# Nanobody substitutions against a Muribaculaceae N-acetyltransferase

The target is an N-acetyltransferase from Muribaculaceae.

Target sequence, possibly a single domain: MIIQEQKWANHTRILIVDEYASVQLEIFDKPQFGSLNITAFIYNLWTDPDHRRKGYAKRMLAAAEREAASHGQSSVFLDWNLKDTPQAIREWYMRNGYAEVGFNSTGDYSRLKKELNTTKR

Starting nanobody, numbered sequentially: QVQLVESVGGLVQPGDSLRLSCAASGPYIRHYSLAWFRQVPGKEREFVSHIIRDGSTLYADSVEGRFTISRDSAKRTVYLQMNTLAPEDTAAYYCAAALLNYLSSNIERFVNSWGQGTLVTVSS

The two are predicted to dock like this:
Amino acid sequence: MIIQEQKWANHTRILIVDEYASVQLEIFDKPQFGSLNITAFIYNLWTDPDHRRKGYAKRMLAAAEREAASHGQSSVFLDWNLKDTPQAIREWYMRNGYAEVGFNSTGDYSRLKKELNTTKR
Amino acid sequence: QVQLVESVGGLVQPGDSLRLSCAASGPYIRHYSLAWFRQVPGKEREFVSHIIRDGSTLYADSVEGRFTISRDSAKRTVYLQMNTLAPEDTAAYYCAAALLNYLSSNIERFVNSWGQGTLVTVSS
């Protein structure tokens, strides 16, 4: 698993890549997306289609969550596409501790949030 | 980490064809989607084409039907086949890489690495 940090003017991008999966994390210097006060956003979670159902997606998601926590984040957010994503994917996120908190600005995506465990660490 | 090197561009006549290549290197490069952009001096950089991991492609309206993006089987080289070139295609062409799993003409904000650019001139 390769974890790469890229510094930008107003945010930090963390790329997490291994042989069969990848994910990106954005950590913003200032809250984004209005009243939700988003500073950590997970996107582009991907697993090789020929290697699905082997836990790679869950490990990538957990790695992104650990990186967010290590950067002082108490929660992470992500969007999932209402039109193109099976309901089983939505339920999978729910089983991994995510809850729906709204929609993106166009209404095409459901917005999910997870509270991170940053205590005792 | 991911590095991108475009081929030498060229000077061509209207109606000619030209193929650009971009050598991509770095750990897990096959997971990156690849794109082409172009920039006329004094103007904003514009999207040309995008290819994602499953081979799906997207084109800007101005080049659709004339340009073709493709990727070798090892996923280390991306090509831009440019047919029916016109003077308005004169620009610096840039290869770009992003960890993006969907097609987007707004990919620029997600780009992780850029090539140095290569000049294509179509004489008028």

Every structure and binding outcome here comes from prediction, not measurement.

## CDR2 and CDR3 near target N44 and W46

Trial 1 combines binder substitutions R53P and Y102K, and comes out ahead in the prediction. Binder R53 lay against target W46, and binder Y102 grazed target N44. Neither replacement makes a lasting contact, so the contacts do not explain the gain. Both enter the reference, the best design so far, on which each trial is built and judged.

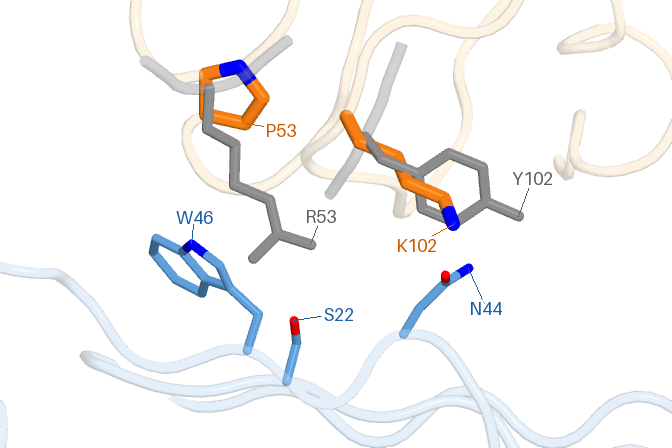
R53P and Y102K near target S22, N44 and W46, with old side chains gray, new ones orange and target residues blue. Only one of the repeated predictions is pictured each time, with dashes for its possible hydrogen bonds; the description keeps to bonds found in a majority of the models.

## CDR3 and CDR1 along the target's strands

Trial 2, F110E with N112H in CDR3, is strongly disfavored by the calculation. In the reference, binder F110 rests on target Y43, while binder N112 hydrogen-bonds to target Q6 and touches L15. The variant has no reliable placement. Losing the aromatic contact may matter, but either substitution could be responsible.

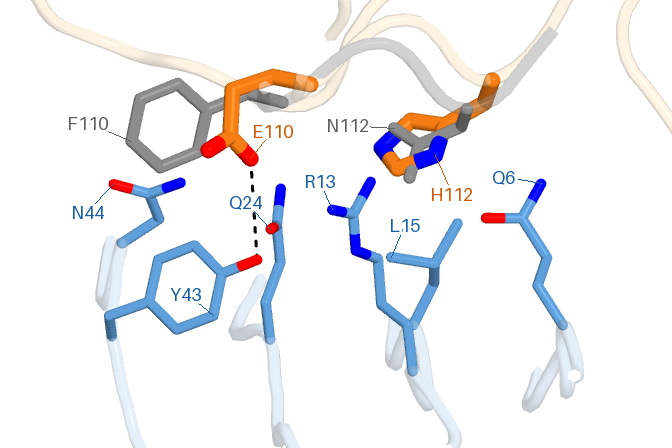
F110E and N112H with target Q6, R13, L15, Q24, Y43 and N44.

In trial 3, L99P in CDR3 is predicted to weaken binding sharply. The leucine lies against target L15 and S22, and its backbone hydrogen-bonds to target Q24 and N44. Proline shortens the side chain, removes the backbone NH and constrains the loop, any of which might explain why no convincing complex emerges.

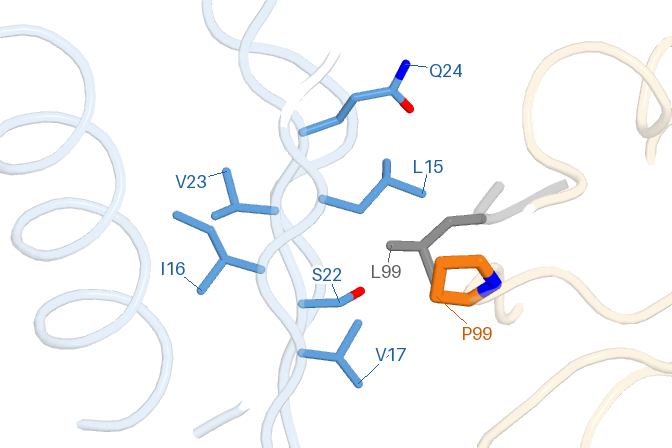
L99P with target L15, I16, V17 and S22 to Q24.

Trial 4 pairs H31D in CDR1 with R109W in CDR3 and falls far behind in the prediction. Binder H31 touches target V17 and W46 and hydrogen-bonds to the target backbone at D18 and E19; the backbone of binder R109 bonds to target R13. The variant's position is uncertain. Aspartate might be repelled by its acidic neighbors, though its effect is not isolated.

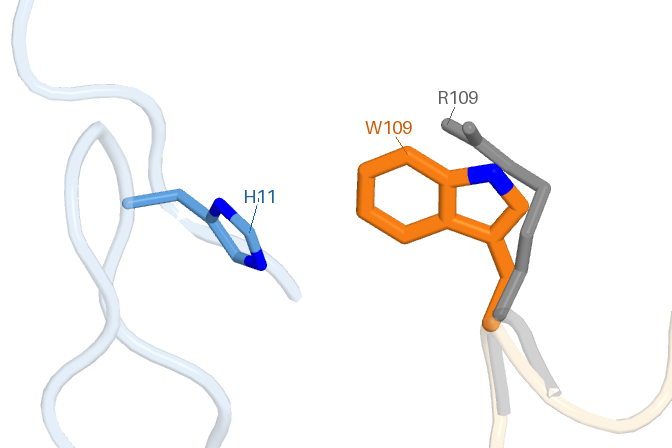
R109W near target H11, with the variant overlaid on the reference pose.

With H31L and N112D in trial 5, the modelled interaction gets much weaker. Leucine cannot make histidine's side-chain hydrogen bonds, and aspartate brings a charge to the position beside target Q6 and L15. With two changes and no dependable structure, the cause stays open.

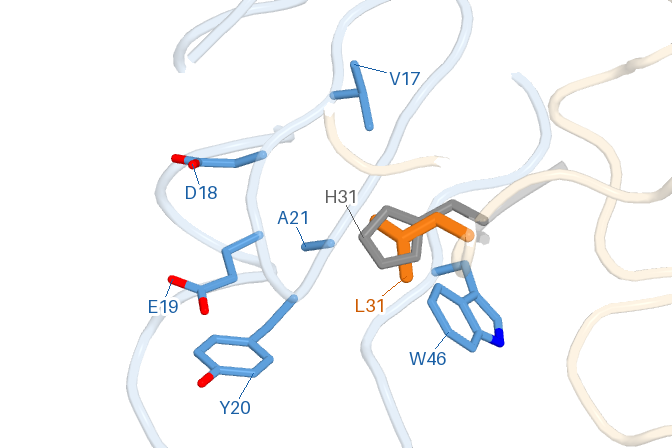
H31L with target V17 to A21 and W46.

Trial 6, L99V with L100T, is predicted to impair binding severely. In the reference, binder L99 sits on the target's strands, whereas binder L100 only brushes target Q24 and N44. Valine may fit the strands poorly, but the variant cannot be placed reliably and threonine may also contribute.

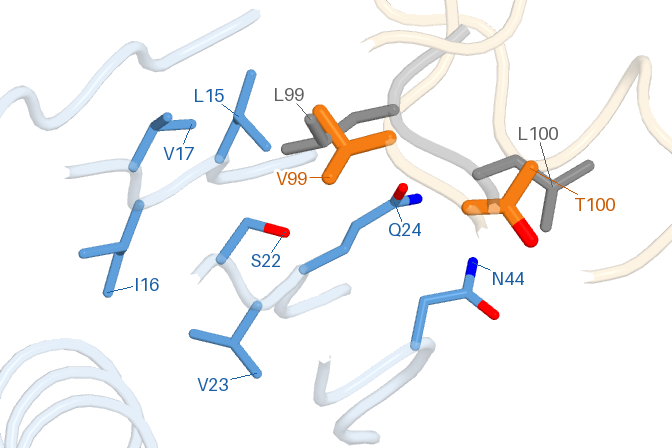
L99V and L100T with target L15 to V17, S22 to Q24 and N44.

Trial 7 makes N101D in CDR3, which the calculation heavily disfavors. The asparagine leans on target W46, and the variant yields no trustworthy arrangement. Since the two side chains are similar in size, the likely problem is the new charge or the lost hydrogen-bond donor.

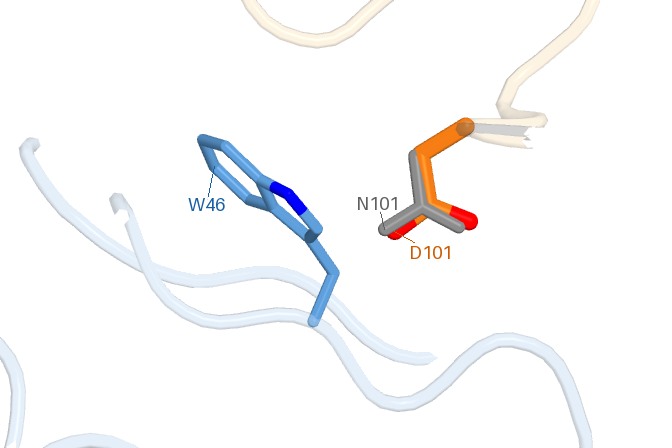
N101D beside target W46, with the variant overlaid on the reference pose.

## Around target V17 and R13

In trial 8, H31V is predicted to strengthen binding and joins the reference. Valine gives up the hydrogen bonds to target D18 and E19, keeps V17 and W46, and adds Y20 and S22. Binder Y32 now meets target V17, binder P53 meets target W46, and binder N101 bonds to the backbone of target L45. Meanwhile, binder L99 slips off target Q24, and binder N112 loses its side-chain bond to target Q6. A compact nonpolar residue seems to let the loops settle differently on this partly hydrophobic patch.

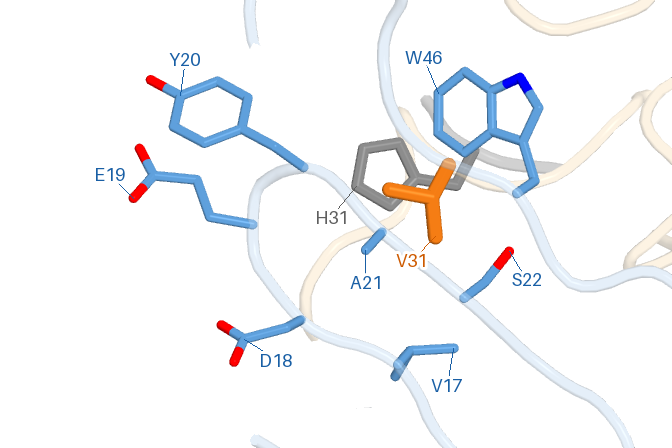
H31V with target V17 to S22 and W46.

Trial 9, L99I, comes out behind in the prediction. Isoleucine retains the contacts with target L15, V17 and S22 and the backbone bond to target N44, and binder Q1 gains a bond to target Q4. These contacts do not account for the loss.

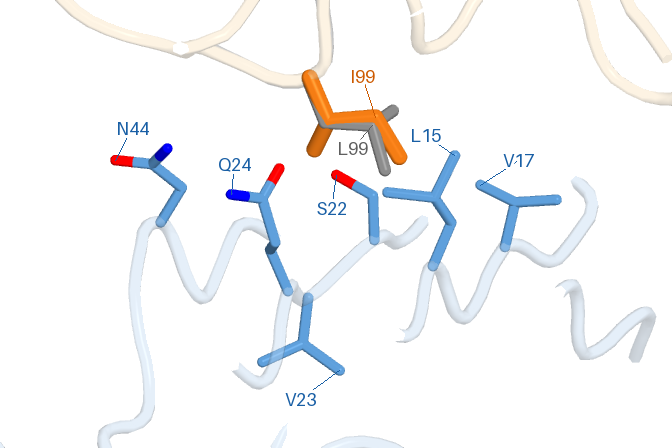
L99I with target L15, V17, S22 to Q24 and N44.

R109Y, in trial 10, leaves predicted binding about the same and is not kept. Tyrosine preserves the backbone bond to target R13. It removes both a salt bridge with target E26 and a like-charge encounter with R13, effects that may cancel. Binder N101 also loses its bond to target L45.

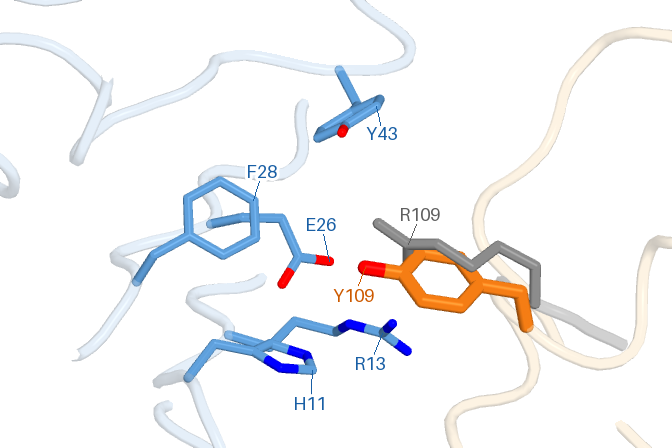
R109Y with target H11, R13, E26, F28 and Y43.

Trial 11 introduces Y32Q in CDR1, and the modelled interaction gets far weaker. Tyrosine covers target V17, whereas the glutamine variant finds no clear position. A flexible polar side chain is probably a poor substitute for a ring against valine.

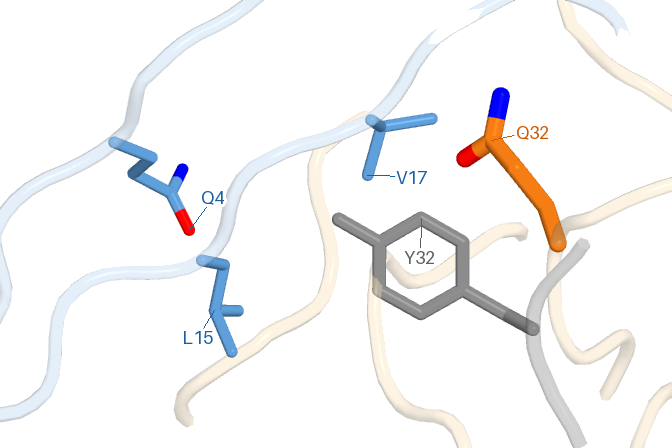
Y32Q with target Q4, L15 and V17.

Y28H and N101D together, in trial 12, are strongly disfavored by the calculation. Binder Y28 spans target M1, I2 and V17 to E19, and binder N101 contacts target L45 and W46. The variant's placement is unresolved. Because N101D alone was already very costly, this says little about Y28H.

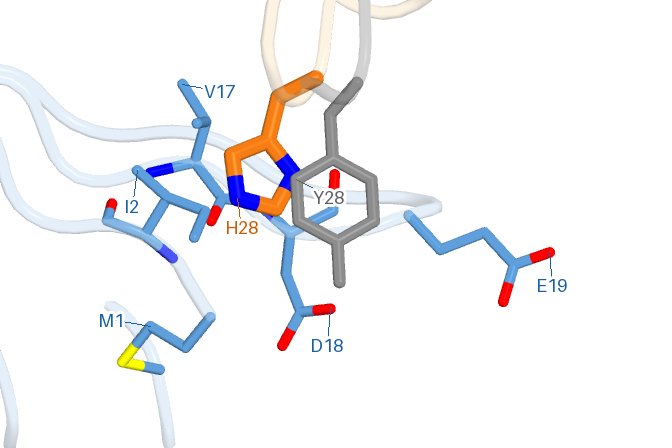
Y28H with target M1, I2 and V17 to E19, with the variant overlaid on the reference pose.

## The target's W46 loop and neighboring strands

Trial 13, P53Y in CDR2, is predicted to improve binding and becomes the reference. Tyrosine keeps the contact with target W46 and extends to P49, plausibly because its ring suits both cyclic side chains. Binder L99 regains target Q24, and binder K102 forms a salt bridge with target D84. The links from binder N101 to target L45 and from binder R109 to target E26 disappear.

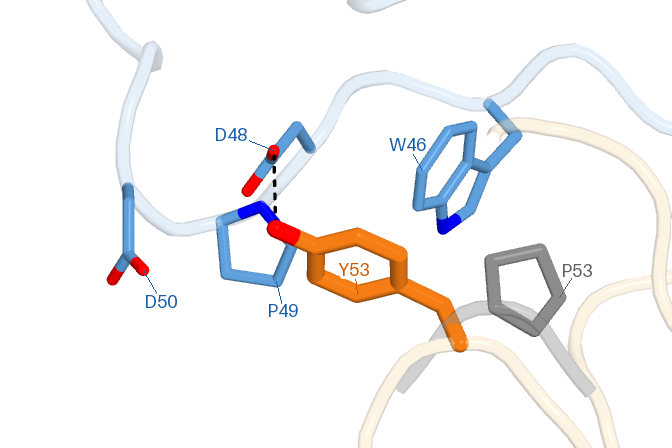
P53Y with target W46, D48, P49 and D50.

With N101Q in trial 14, the modelled interaction is essentially unchanged, so asparagine stays. Glutamine also lies against target W46, suggesting that a neutral amide matters more here than exact length.

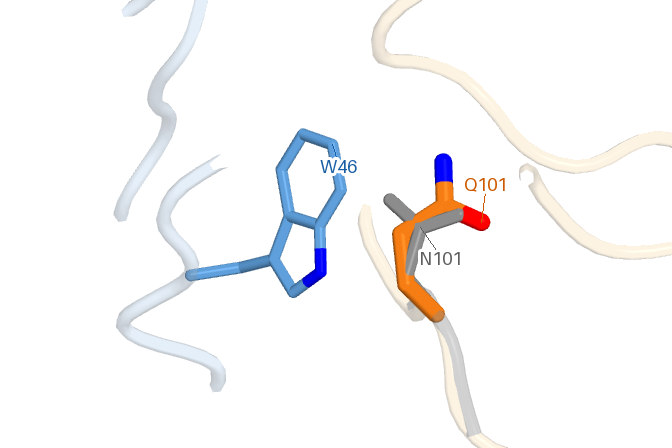
N101Q beside target W46.

Trial 15 applies L99I to the current reference and is predicted to weaken binding. The residue trades target V17 for V23 and loses its backbone bond to target N44, while binder R30 loses its bond to target E19. Together with the earlier isoleucine and valine variants, this suggests that branching next to the backbone fits poorly here.

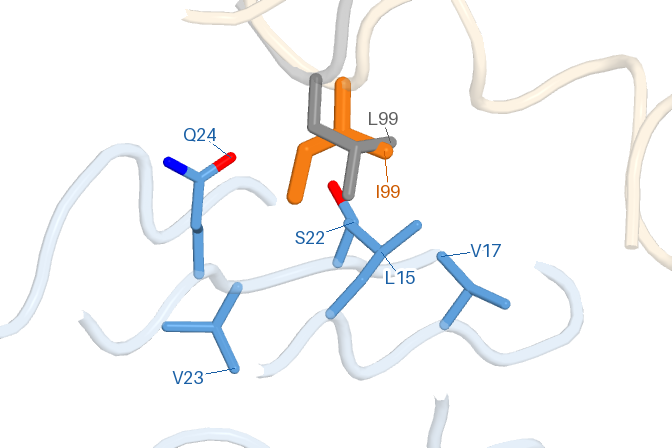
L99I with target L15, V17 and S22 to Q24.

## The whole interface

The best design is that of trial 13, carrying H31V, R53Y and Y102K relative to the start. It comes out far ahead of the starting nanobody in the prediction, with moderate confidence in its interface.

Final sequence: QVQLVESVGGLVQPGDSLRLSCAASGPYIRVYSLAWFRQVPGKEREFVSHIIYDGSTLYADSVEGRFTISRDSAKRTVYLQMNTLAPEDTAAYYCAAALLNKLSSNIERFVNSWGQGTLVTVSS

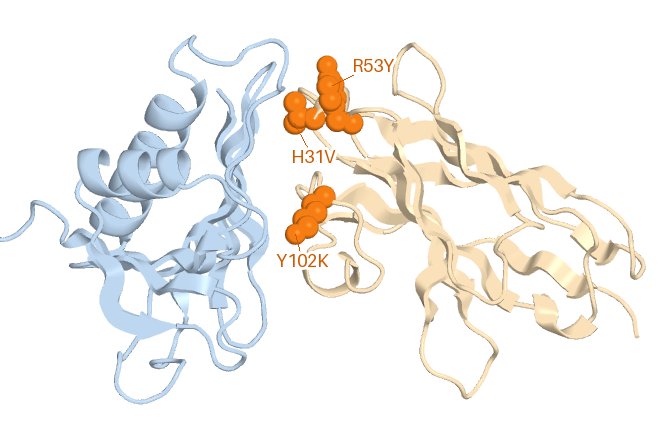
The final complex, with the target pale blue, the binder pale orange and the changed side chains as orange spheres.

The predictions favor nonpolar and aromatic cover over the target's strands and W46 loop. On the binder, that means leucine at 99 against target L15 and V17, valine at 31 against target Y20 and W46, tyrosine at 32 on target V17, and tyrosine at 53 across target W46 and P49. Binder position 101 accepts either neutral amide.

Binder Y28, K102, F110 and N112 also contact the target in the model, though none is tested alone. Backbone hydrogen bonds tie CDR3 to target Q6, R13 and N44, which may explain why binder position 109 tolerates tyrosine. The predictions argue against proline or beta-branched residues at binder position 99, glutamine at 32 and aspartate at 101.